A nanobody for a helical face of a mycobacterial SHOCT domain-containing protein

On an exposed helix where aromatic and aliphatic side chains lie among charged ones, a binder has to cover the nonpolar surface without stranding a charge away from water or a partner. That was the problem posed by this site, a helix and neighboring loop on a SHOCT domain-containing protein from an unclassified Mycobacterium. All structures and binding effects described here were computed, and none was tested by experiment.

Target sequence: MFGIGGRRLERKLRGQGRAAMATVLSTRRTMSGLYKTNDPFYQTPPTQATPDLWAMTVRVQPQNAPAFEARIEAWLWEAERPWLNTVVAVLYDPSDQHKVILDRSPEAQNAARQATFAMRERWLEEQARSPVDRLTELMNLRDRGELTADEYEAQKRKLLGQ

Starting nanobody (VHH) sequence: QVQLQESGGGLVQPGGSLRLSCAASGFTSGDGYEYWVRQAPEKGLEWVSTIRISSGKTYYKDSVKGRFTVSRDNAKNTLYLQMNSLKPEDAAQYYCARGFGLPPYADYRGQGTQVTVSS

Predicted starting complex, target first:
Amino acid sequence: MFGIGGRRLERKLRGQGRAAMATVLSTRRTMSGLYKTNDPFYQTPPTQATPDLWAMTVRVQPQNAPAFEARIEAWLWEAERPWLNTVVAVLYDPSDQHKVILDRSPEAQNAARQATFAMRERWLEEQARSPVDRLTELMNLRDRGELTADEYEAQKRKLLGQ
Amino acid sequence: QVQLQESGGGLVQPGGSLRLSCAASGFTSGDGYEYWVRQAPEKGLEWVSTIRISSGKTYYKDSVKGRFTVSRDNAKNTLYLQMNSLKPEDAAQYYCARGFGLPPYADYRGQGTQVTVSS
Repeated sequence: MFGIGGRRLERKLRGQGRAAMATVLSTRRTMSGLYKTNDPFYQTPPTQATPDLWAMTVRVQPQNAPAFEARIEAWLWEAERPWLNTVVAVLYDPSDQHKVILDRSPEAQNAARQATFAMRERWLEEQARSPVDRLTELMNLRDRGELTADEYEAQKRKLLGQ
Repeated sequence: QVQLQESGGGLVQPGGSLRLSCAASGFTSGDGYEYWVRQAPEKGLEWVSTIRISSGKTYYKDSVKGRFTVSRDNAKNTLYLQMNSLKPEDAAQYYCARGFGLPPYADYRGQGTQVTVSS
């Protein structure tokens, strides 16, 4: 389920769109599909009986073209909701970069999930990097003039737990 | 639906040990990550440790390697952090987290448990 105008965009891009991976930069639930009534005589349906409307900003990375940012709105179940710094699969219009939708094919969703895990593994390994390796990088940045001596000493103290 | 509850914090002397627990409910089984993050007064959230649920692979911030051990009891759906050789800089509110975002931005996070290290 898509927002206003989204059904027409989806039909166009499912037929003519280019596939890409995108990184989620921001998310917000903009409308709940479930709890629009406060009538005490209705039984509440099971948790997440209907999808919610989500807005997200993504950085789309086409194959062999520069990345660009776009906004997507989509009705999503909780299991499908977007998460910050994850990879989602998209279809976009190469002639109009504002026209982007989620690619919901199972193959694209699986590829996006695998890309998300790879990104997390790289992030975790960088965060776990030894102080020697991190200090060496700081020294190289200082020696190239990319850090001042004061910035280097501040980062060095942070790295060594002081 | 989804709930995380930390416990096991307390007051300890430098060099002491604590074991934190995080009971999770409302999650189905599947691959993903569970995290320990912490927040000291006037500081932002800091990642401490992570375990990948399917493989059991663990990751540690370098300053806690060799002192902290993250583990999981799959039958109880409970995450643990064994903290040994505690230092004053380890004092913080500790949170467990689960989800798809990168630490410290995970969307499912408990209310926290306080660890105090007094010299």

Numbering ran sequentially along each chain, following no antibody scheme. In the starting model, the binder's three variable loops (CDR1, CDR2 and CDR3) and part of its framework met the helix carrying target Phe117, Arg120, Glu121, Trp123 and Leu124, while CDR3 also reached target Trp83. Each variant was made from, and compared with, the best design so far, called the reference.

With p.Tyr33Lys, the binder was predicted to bind less strongly. Tyr33, in CDR1, had rested against target Phe117, Arg120 and Leu124, whereas the lysine variant could not be placed reliably. Trading a broad ring for a flexible chain probably cost packing, and a positive charge near target Arg120 may have added to the penalty.

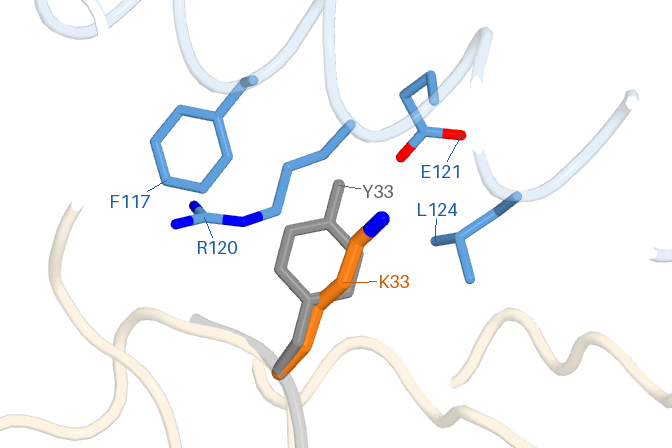
The p.Tyr33Lys variant laid onto the reference pose, with the old side chain in gray, the new one in orange, and target Phe117, Arg120, Glu121 and Leu124 in blue. The close-ups each come from a single predicted structure, whose polar contacts are dashed; the description keeps to bonds found in a majority of the models.

The p.Gly101Leu variant was a weaker predicted binder than the reference. Gly101, in CDR3, had only grazed target Leu84 and Arg120, and leucine left no dependable model of the complex. Glycine fits tight spaces and unusual backbone angles, so it may have mattered despite touching so little.

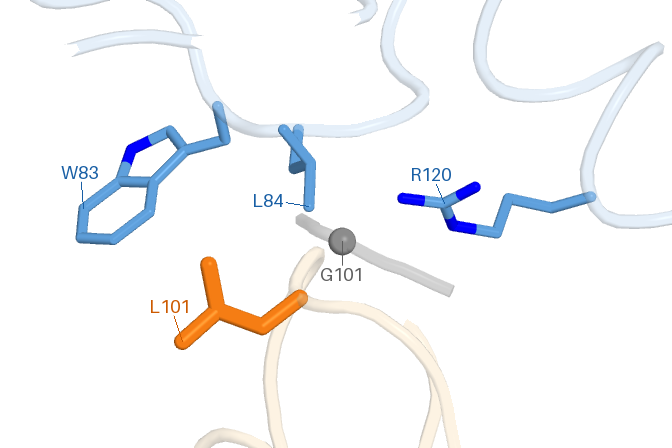
Close-up of p.Gly101Leu with target Trp83, Leu84 and Arg120.

The change p.Ser29Tyr was a computed gain for binding and was carried into the new reference. Neither serine nor tyrosine at this CDR1 position kept a consistent contact with the target, so the contacts did not explain the improvement.

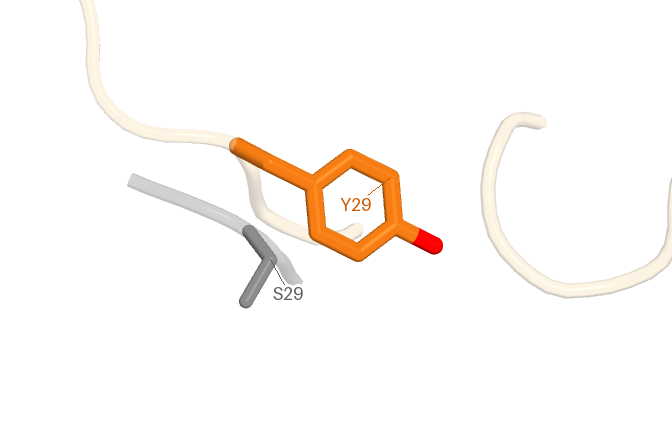
Close-up of p.Ser29Tyr, with no target residue near enough to be drawn.

When given p.Thr50Leu, the binder was expected to bind far less strongly. Thr50, in CDR2, had sat against target Leu124, and the variant had no trustworthy placement. Pairing two leucines can look attractive, but the longer side chain may not have fitted the space that threonine occupied.

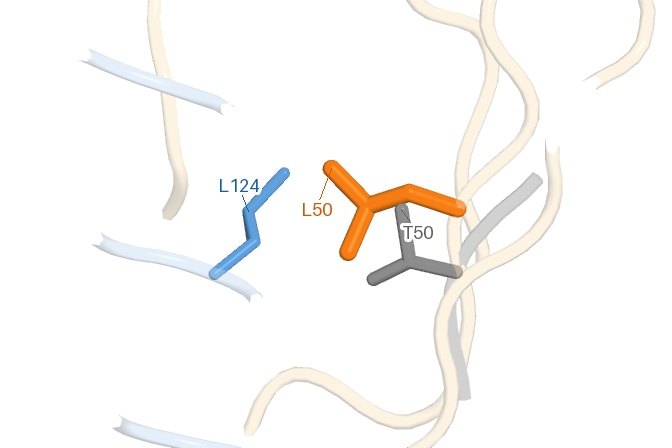
Close-up of p.Thr50Leu with target Leu124.

The p.Thr50Val variant was modelled as a far weaker binder than the reference, and the contact with target Leu124 again gave way to an uncertain complex. Valine is nearly the size of threonine, with a methyl in place of the hydroxyl, so bulk could not account for both results. The hydroxyl itself may have mattered, perhaps in supporting the binder's local structure.

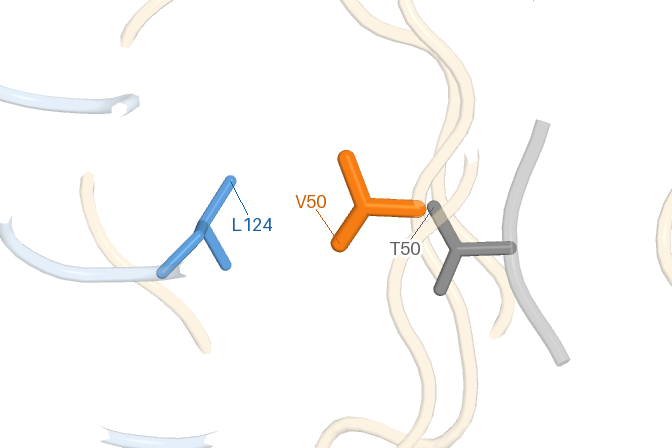
Close-up of p.Thr50Val with target Leu124.

Together, p.Tyr33Lys + p.Arg52Asn were a large predicted loss for binding. In this reference Tyr33 added a hydrogen bond with target Glu121 to its packing, while Arg52 of CDR2 lay against target Phe117 and formed a salt bridge with the same glutamate. No reliable arrangement emerged for the variant. Short, neutral asparagine could not preserve a salt bridge, although its share of the loss was not isolated.

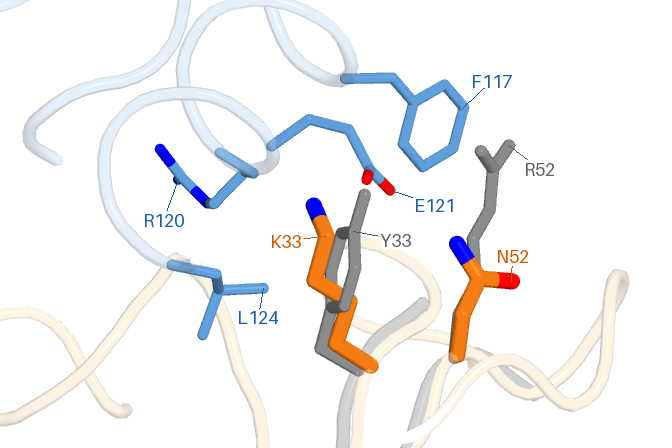
The p.Tyr33Lys + p.Arg52Asn variant laid onto the reference pose, with target Phe117, Arg120, Glu121 and Leu124.

With p.Pro103Tyr, the binder was predicted to hold the target far less strongly. Pro103, in CDR3, had leaned on target Trp123, and the variant's position on the target was unresolved. Proline restrains the backbone and sits well against an aromatic face, and the bulkier tyrosine may have disturbed both roles.

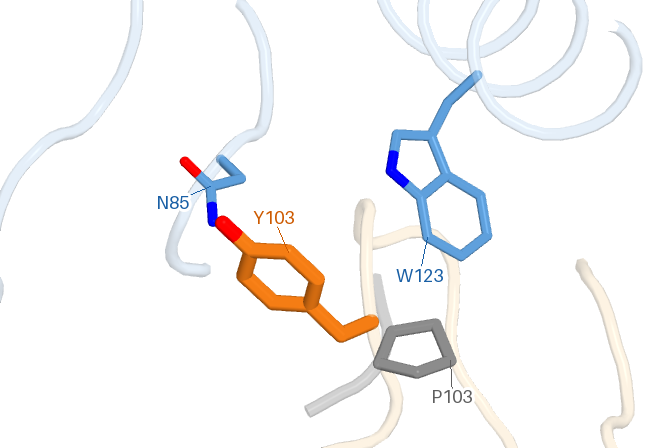
The p.Pro103Tyr variant laid onto the reference pose, with target Asn85 and Trp123.

The p.Asp107Arg variant was a weaker computed binder than the reference. Both side chains at this CDR3 position touched target Trp83, but arginine also brought a positive charge close to target Arg81. That repulsion plausibly outweighed a new contact between the binder's framework Trp47 and target Trp123.

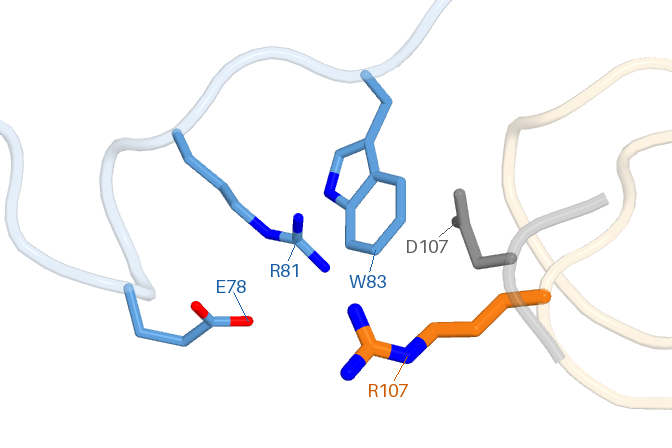
Close-up of p.Asp107Arg with target Glu78, Arg81 and Trp83.

The change p.Tyr33Val was a large loss for modelled binding. Tyrosine had spanned target Phe117, Arg120 and Leu124 and hydrogen-bonded to Glu121, while valine yielded no credible placement. Being nonpolar was apparently insufficient here, perhaps because valine was too short to cover the patch.

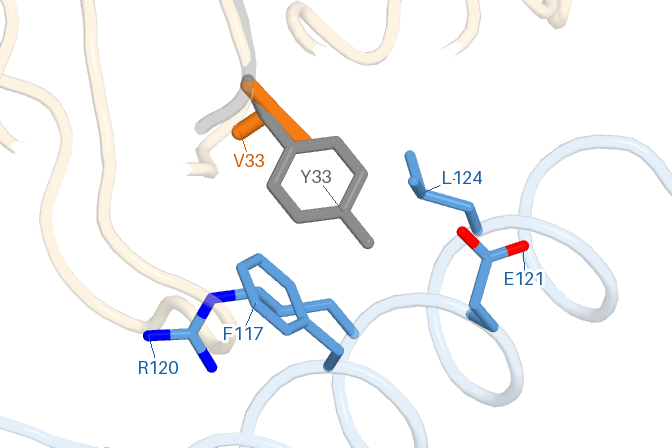
The p.Tyr33Val variant laid onto the reference pose, with target Phe117, Arg120, Glu121 and Leu124.

After p.Tyr105Ile, the binder was expected to bind less strongly. Neither residue at this CDR3 position made a lasting target contact, but nearby binder Pro103 lost its packing against target Trp123. The effect was therefore probably indirect, with tyrosine helping to hold the loop in a shape that presented its neighbors to the target.

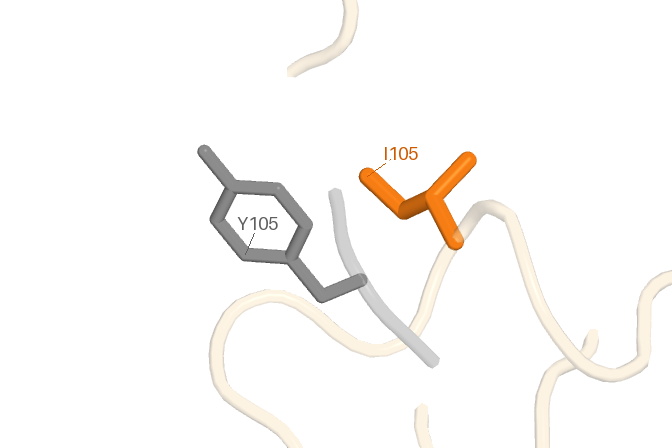
Close-up of p.Tyr105Ile, with the old binder laid onto the new pose and no target residue near enough to be drawn.

The p.Tyr33Ile variant was a far weaker predicted binder than the reference. In place of tyrosine's contacts with target Phe117, Arg120, Glu121 and Leu124, there was no well-defined complex. Isoleucine offers more nonpolar surface than valine, so the two results suggested that a branched aliphatic shape was a poor substitute for a flat ring.

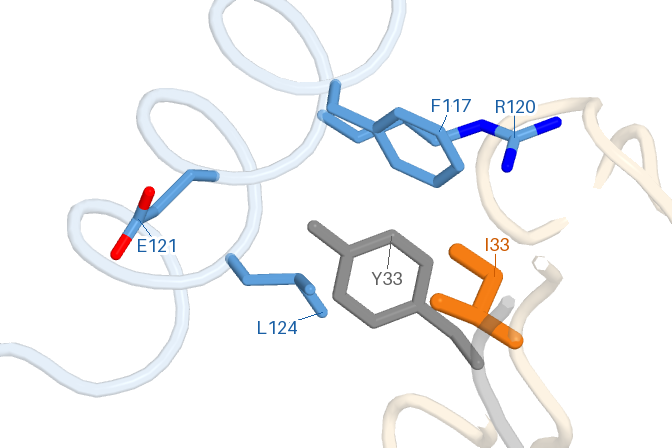
Close-up of p.Tyr33Ile with target Phe117, Arg120, Glu121 and Leu124.

The pair p.Tyr105Ser + p.Asp107Tyr was a computed loss for binding. In CDR3, Ser105 brushed target Asn85 where tyrosine had made no regular contact, and Tyr107 failed to keep aspartate's contact with target Trp83. Either the lost packing or altered loop support could have been responsible. Putting a ring near a tryptophan did not ensure that the two would meet.

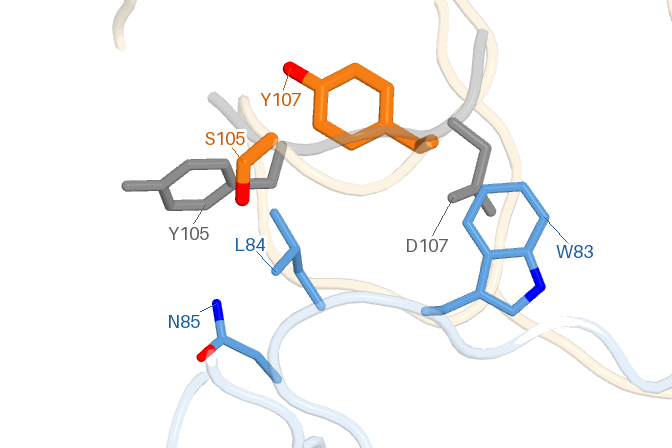
Close-up of p.Tyr105Ser + p.Asp107Tyr with target Trp83, Leu84 and Asn85.

With p.Tyr33Ala + p.Tyr105Leu, the binder was predicted to bind far less strongly, and it could not be positioned with confidence. Alanine removed the ring that had covered target Phe117, Arg120 and Leu124, along with the hydroxyl available to Glu121. Binder Tyr105 had lacked a persistent contact but may have supported CDR3, so neither change could take the blame alone.

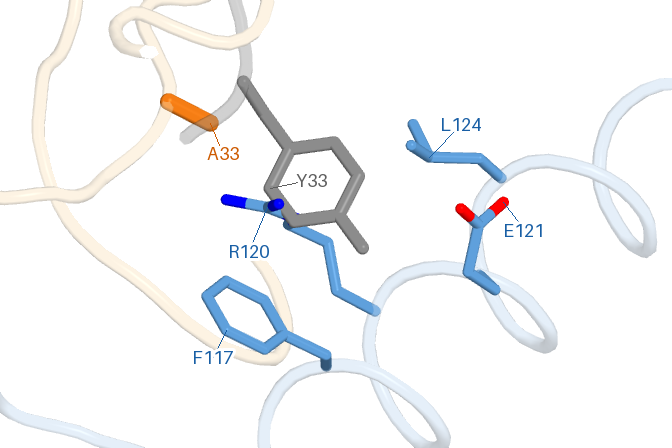
Close-up of p.Tyr33Ala with target Phe117, Arg120, Glu121 and Leu124.

The p.Tyr33Phe variant was a stronger modelled binder and became the reference, retaining Tyr29. Phenylalanine kept the contacts with target Phe117, Arg120 and Leu124 and lay against Glu121 instead of hydrogen-bonding to it. The binder shifted, and its Leu102 gained contact with target Asn85. The ring thus seemed to be the useful part of tyrosine. A hydroxyl must give up water to enter an interface, and this one's hydrogen bond may not have repaid that cost.

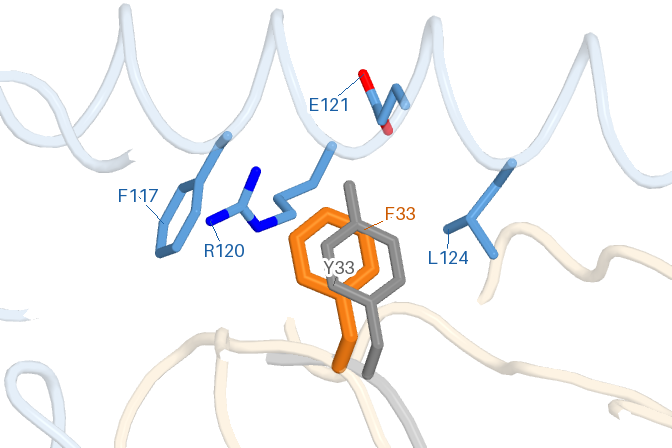
Close-up of p.Tyr33Phe with target Phe117, Arg120, Glu121 and Leu124.

The combination p.Phe33Asp + p.Arg98Asn was a predicted loss for binding. Asp33 touched target Arg120 and formed a salt bridge with it, but gave up the ring's contacts with Phe117, Glu121 and Leu124. In CDR3, Asn98 skimmed target Trp83, whereas arginine had had no stable target partner. As the binder moved, its Phe27 and Tyr29 reached target Glu78, Tyr29 also met target Trp83, and its Arg52 left target Phe117. The new contacts apparently did not make up for lost packing on the helix, though the two changes were not separated.

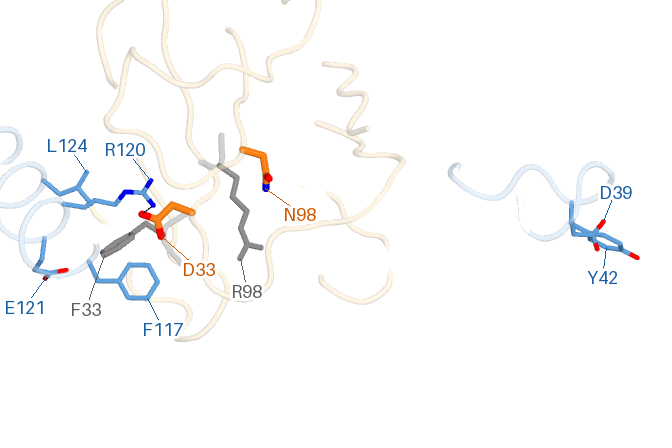
Close-up of p.Phe33Asp + p.Arg98Asn with target Asp39, Tyr42, Phe117, Arg120, Glu121 and Leu124.

Once changed by p.Tyr59Leu, the binder was expected to bind far less strongly. Tyr59, in CDR2, had hydrogen-bonded to target Glu121 and rested on Leu124 and Glu125, while the variant found no convincing position. Leucine supplies neither a ring nor a hydroxyl, and the loss of either could have mattered on this partly charged surface.

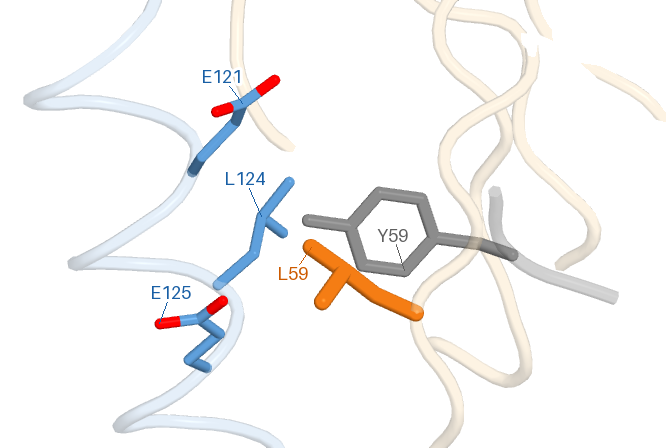
Close-up of p.Tyr59Leu with target Glu121, Leu124 and Glu125.

The p.Leu102Pro + p.Pro104Phe variant was a stronger predicted binder, and both CDR3 changes joined the reference. Leu102 had touched target Asn85, and proline there reached Arg120 as well. Phe104 settled against target Trp123, where Pro104 had made no sustained contact. The binder shifted too, bringing its Phe27 against target Glu78 and Ala79 and its Tyr29 into a hydrogen bond with that glutamate. Relocating a proline may have reshaped the loop while the new ring added packing, but the credit belonged to the pair.

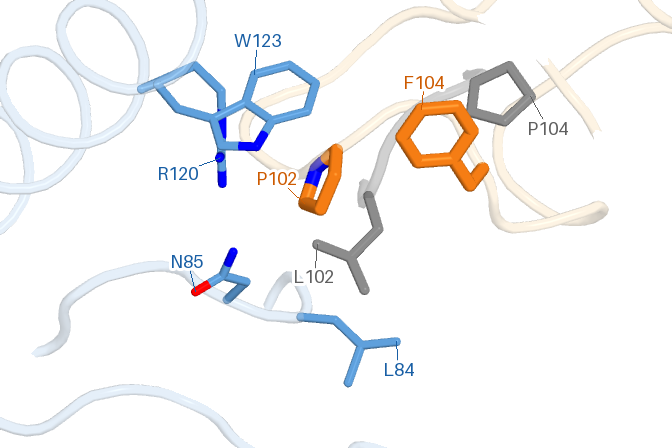
Close-up of p.Leu102Pro + p.Pro104Phe with target Leu84, Asn85, Arg120 and Trp123.

Together, p.Tyr59Met + p.Gly101Phe were a large computed loss for binding. Binder Tyr59 had hydrogen-bonded to target Glu121 and covered Leu124, while binder Gly101 had lightly touched target Trp83, Leu84, Thr86 and Arg120. The variant's placement was too uncertain to interpret. Methionine could not replace the hydroxyl, and phenylalanine may have crowded the loop, both consistent with the earlier single changes at these positions.

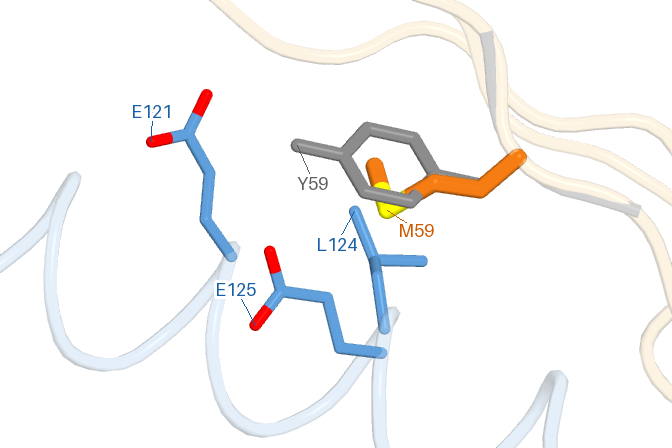
Close-up of p.Tyr59Met, with the variant laid onto the reference pose beside target Glu121, Leu124 and Glu125.

The best design overall carried p.Ser29Tyr + p.Tyr33Phe + p.Leu102Pro + p.Pro104Phe. It was predicted to bind far more strongly than the start, although confidence in its modelled interface was only moderate.

Final sequence: QVQLQESGGGLVQPGGSLRLSCAASGFTYGDGFEYWVRQAPEKGLEWVSTIRISSGKTYYKDSVKGRFTVSRDNAKNTLYLQMNSLKPEDAAQYYCARGFGPPFYADYRGQGTQVTVSS

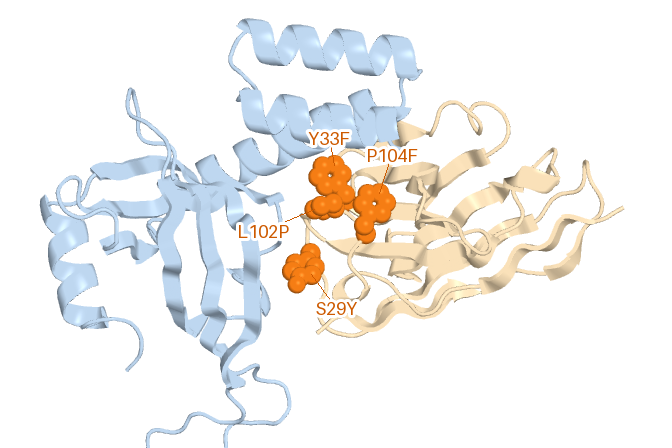
The whole final complex, with the target in pale blue, the binder in pale orange and the side chains that differ from the start as orange spheres.

On the helix, the predictions favored a flat, nonpolar ring at binder position 33, covering target Phe117, Arg120, Glu121 and Leu124. Phenylalanine did better than tyrosine, and tyrosine better than lysine, valine or isoleucine. Nearby they favored side chains with some polarity, namely binder Thr50 against target Leu124 and binder Tyr59 linking target Glu121 and Leu124. Binder Arg52 and Lys57 supplied salt bridges to target Glu121 and Glu125, respectively, and framework Trp47 covered target Leu124, Gln127 and Ala128, though none of these three was tested alone.

In CDR3, the predictions favored glycine at 101, proline at 103, and Pro102 paired with Phe104, an arrangement that set two rings against target Trp123. They also favored keeping binder Tyr105, which finally rested on target Leu84, while the unvaried binder Phe100 and Tyr108 covered target Trp83. In CDR1, Tyr29 was preferred even before it reached target Glu78 and Trp83. The models argued against aliphatic replacements at binder positions 33, 50, 59 and 105, bulky side chains at 101 and 103, and a positive charge at 107 beside target Arg81.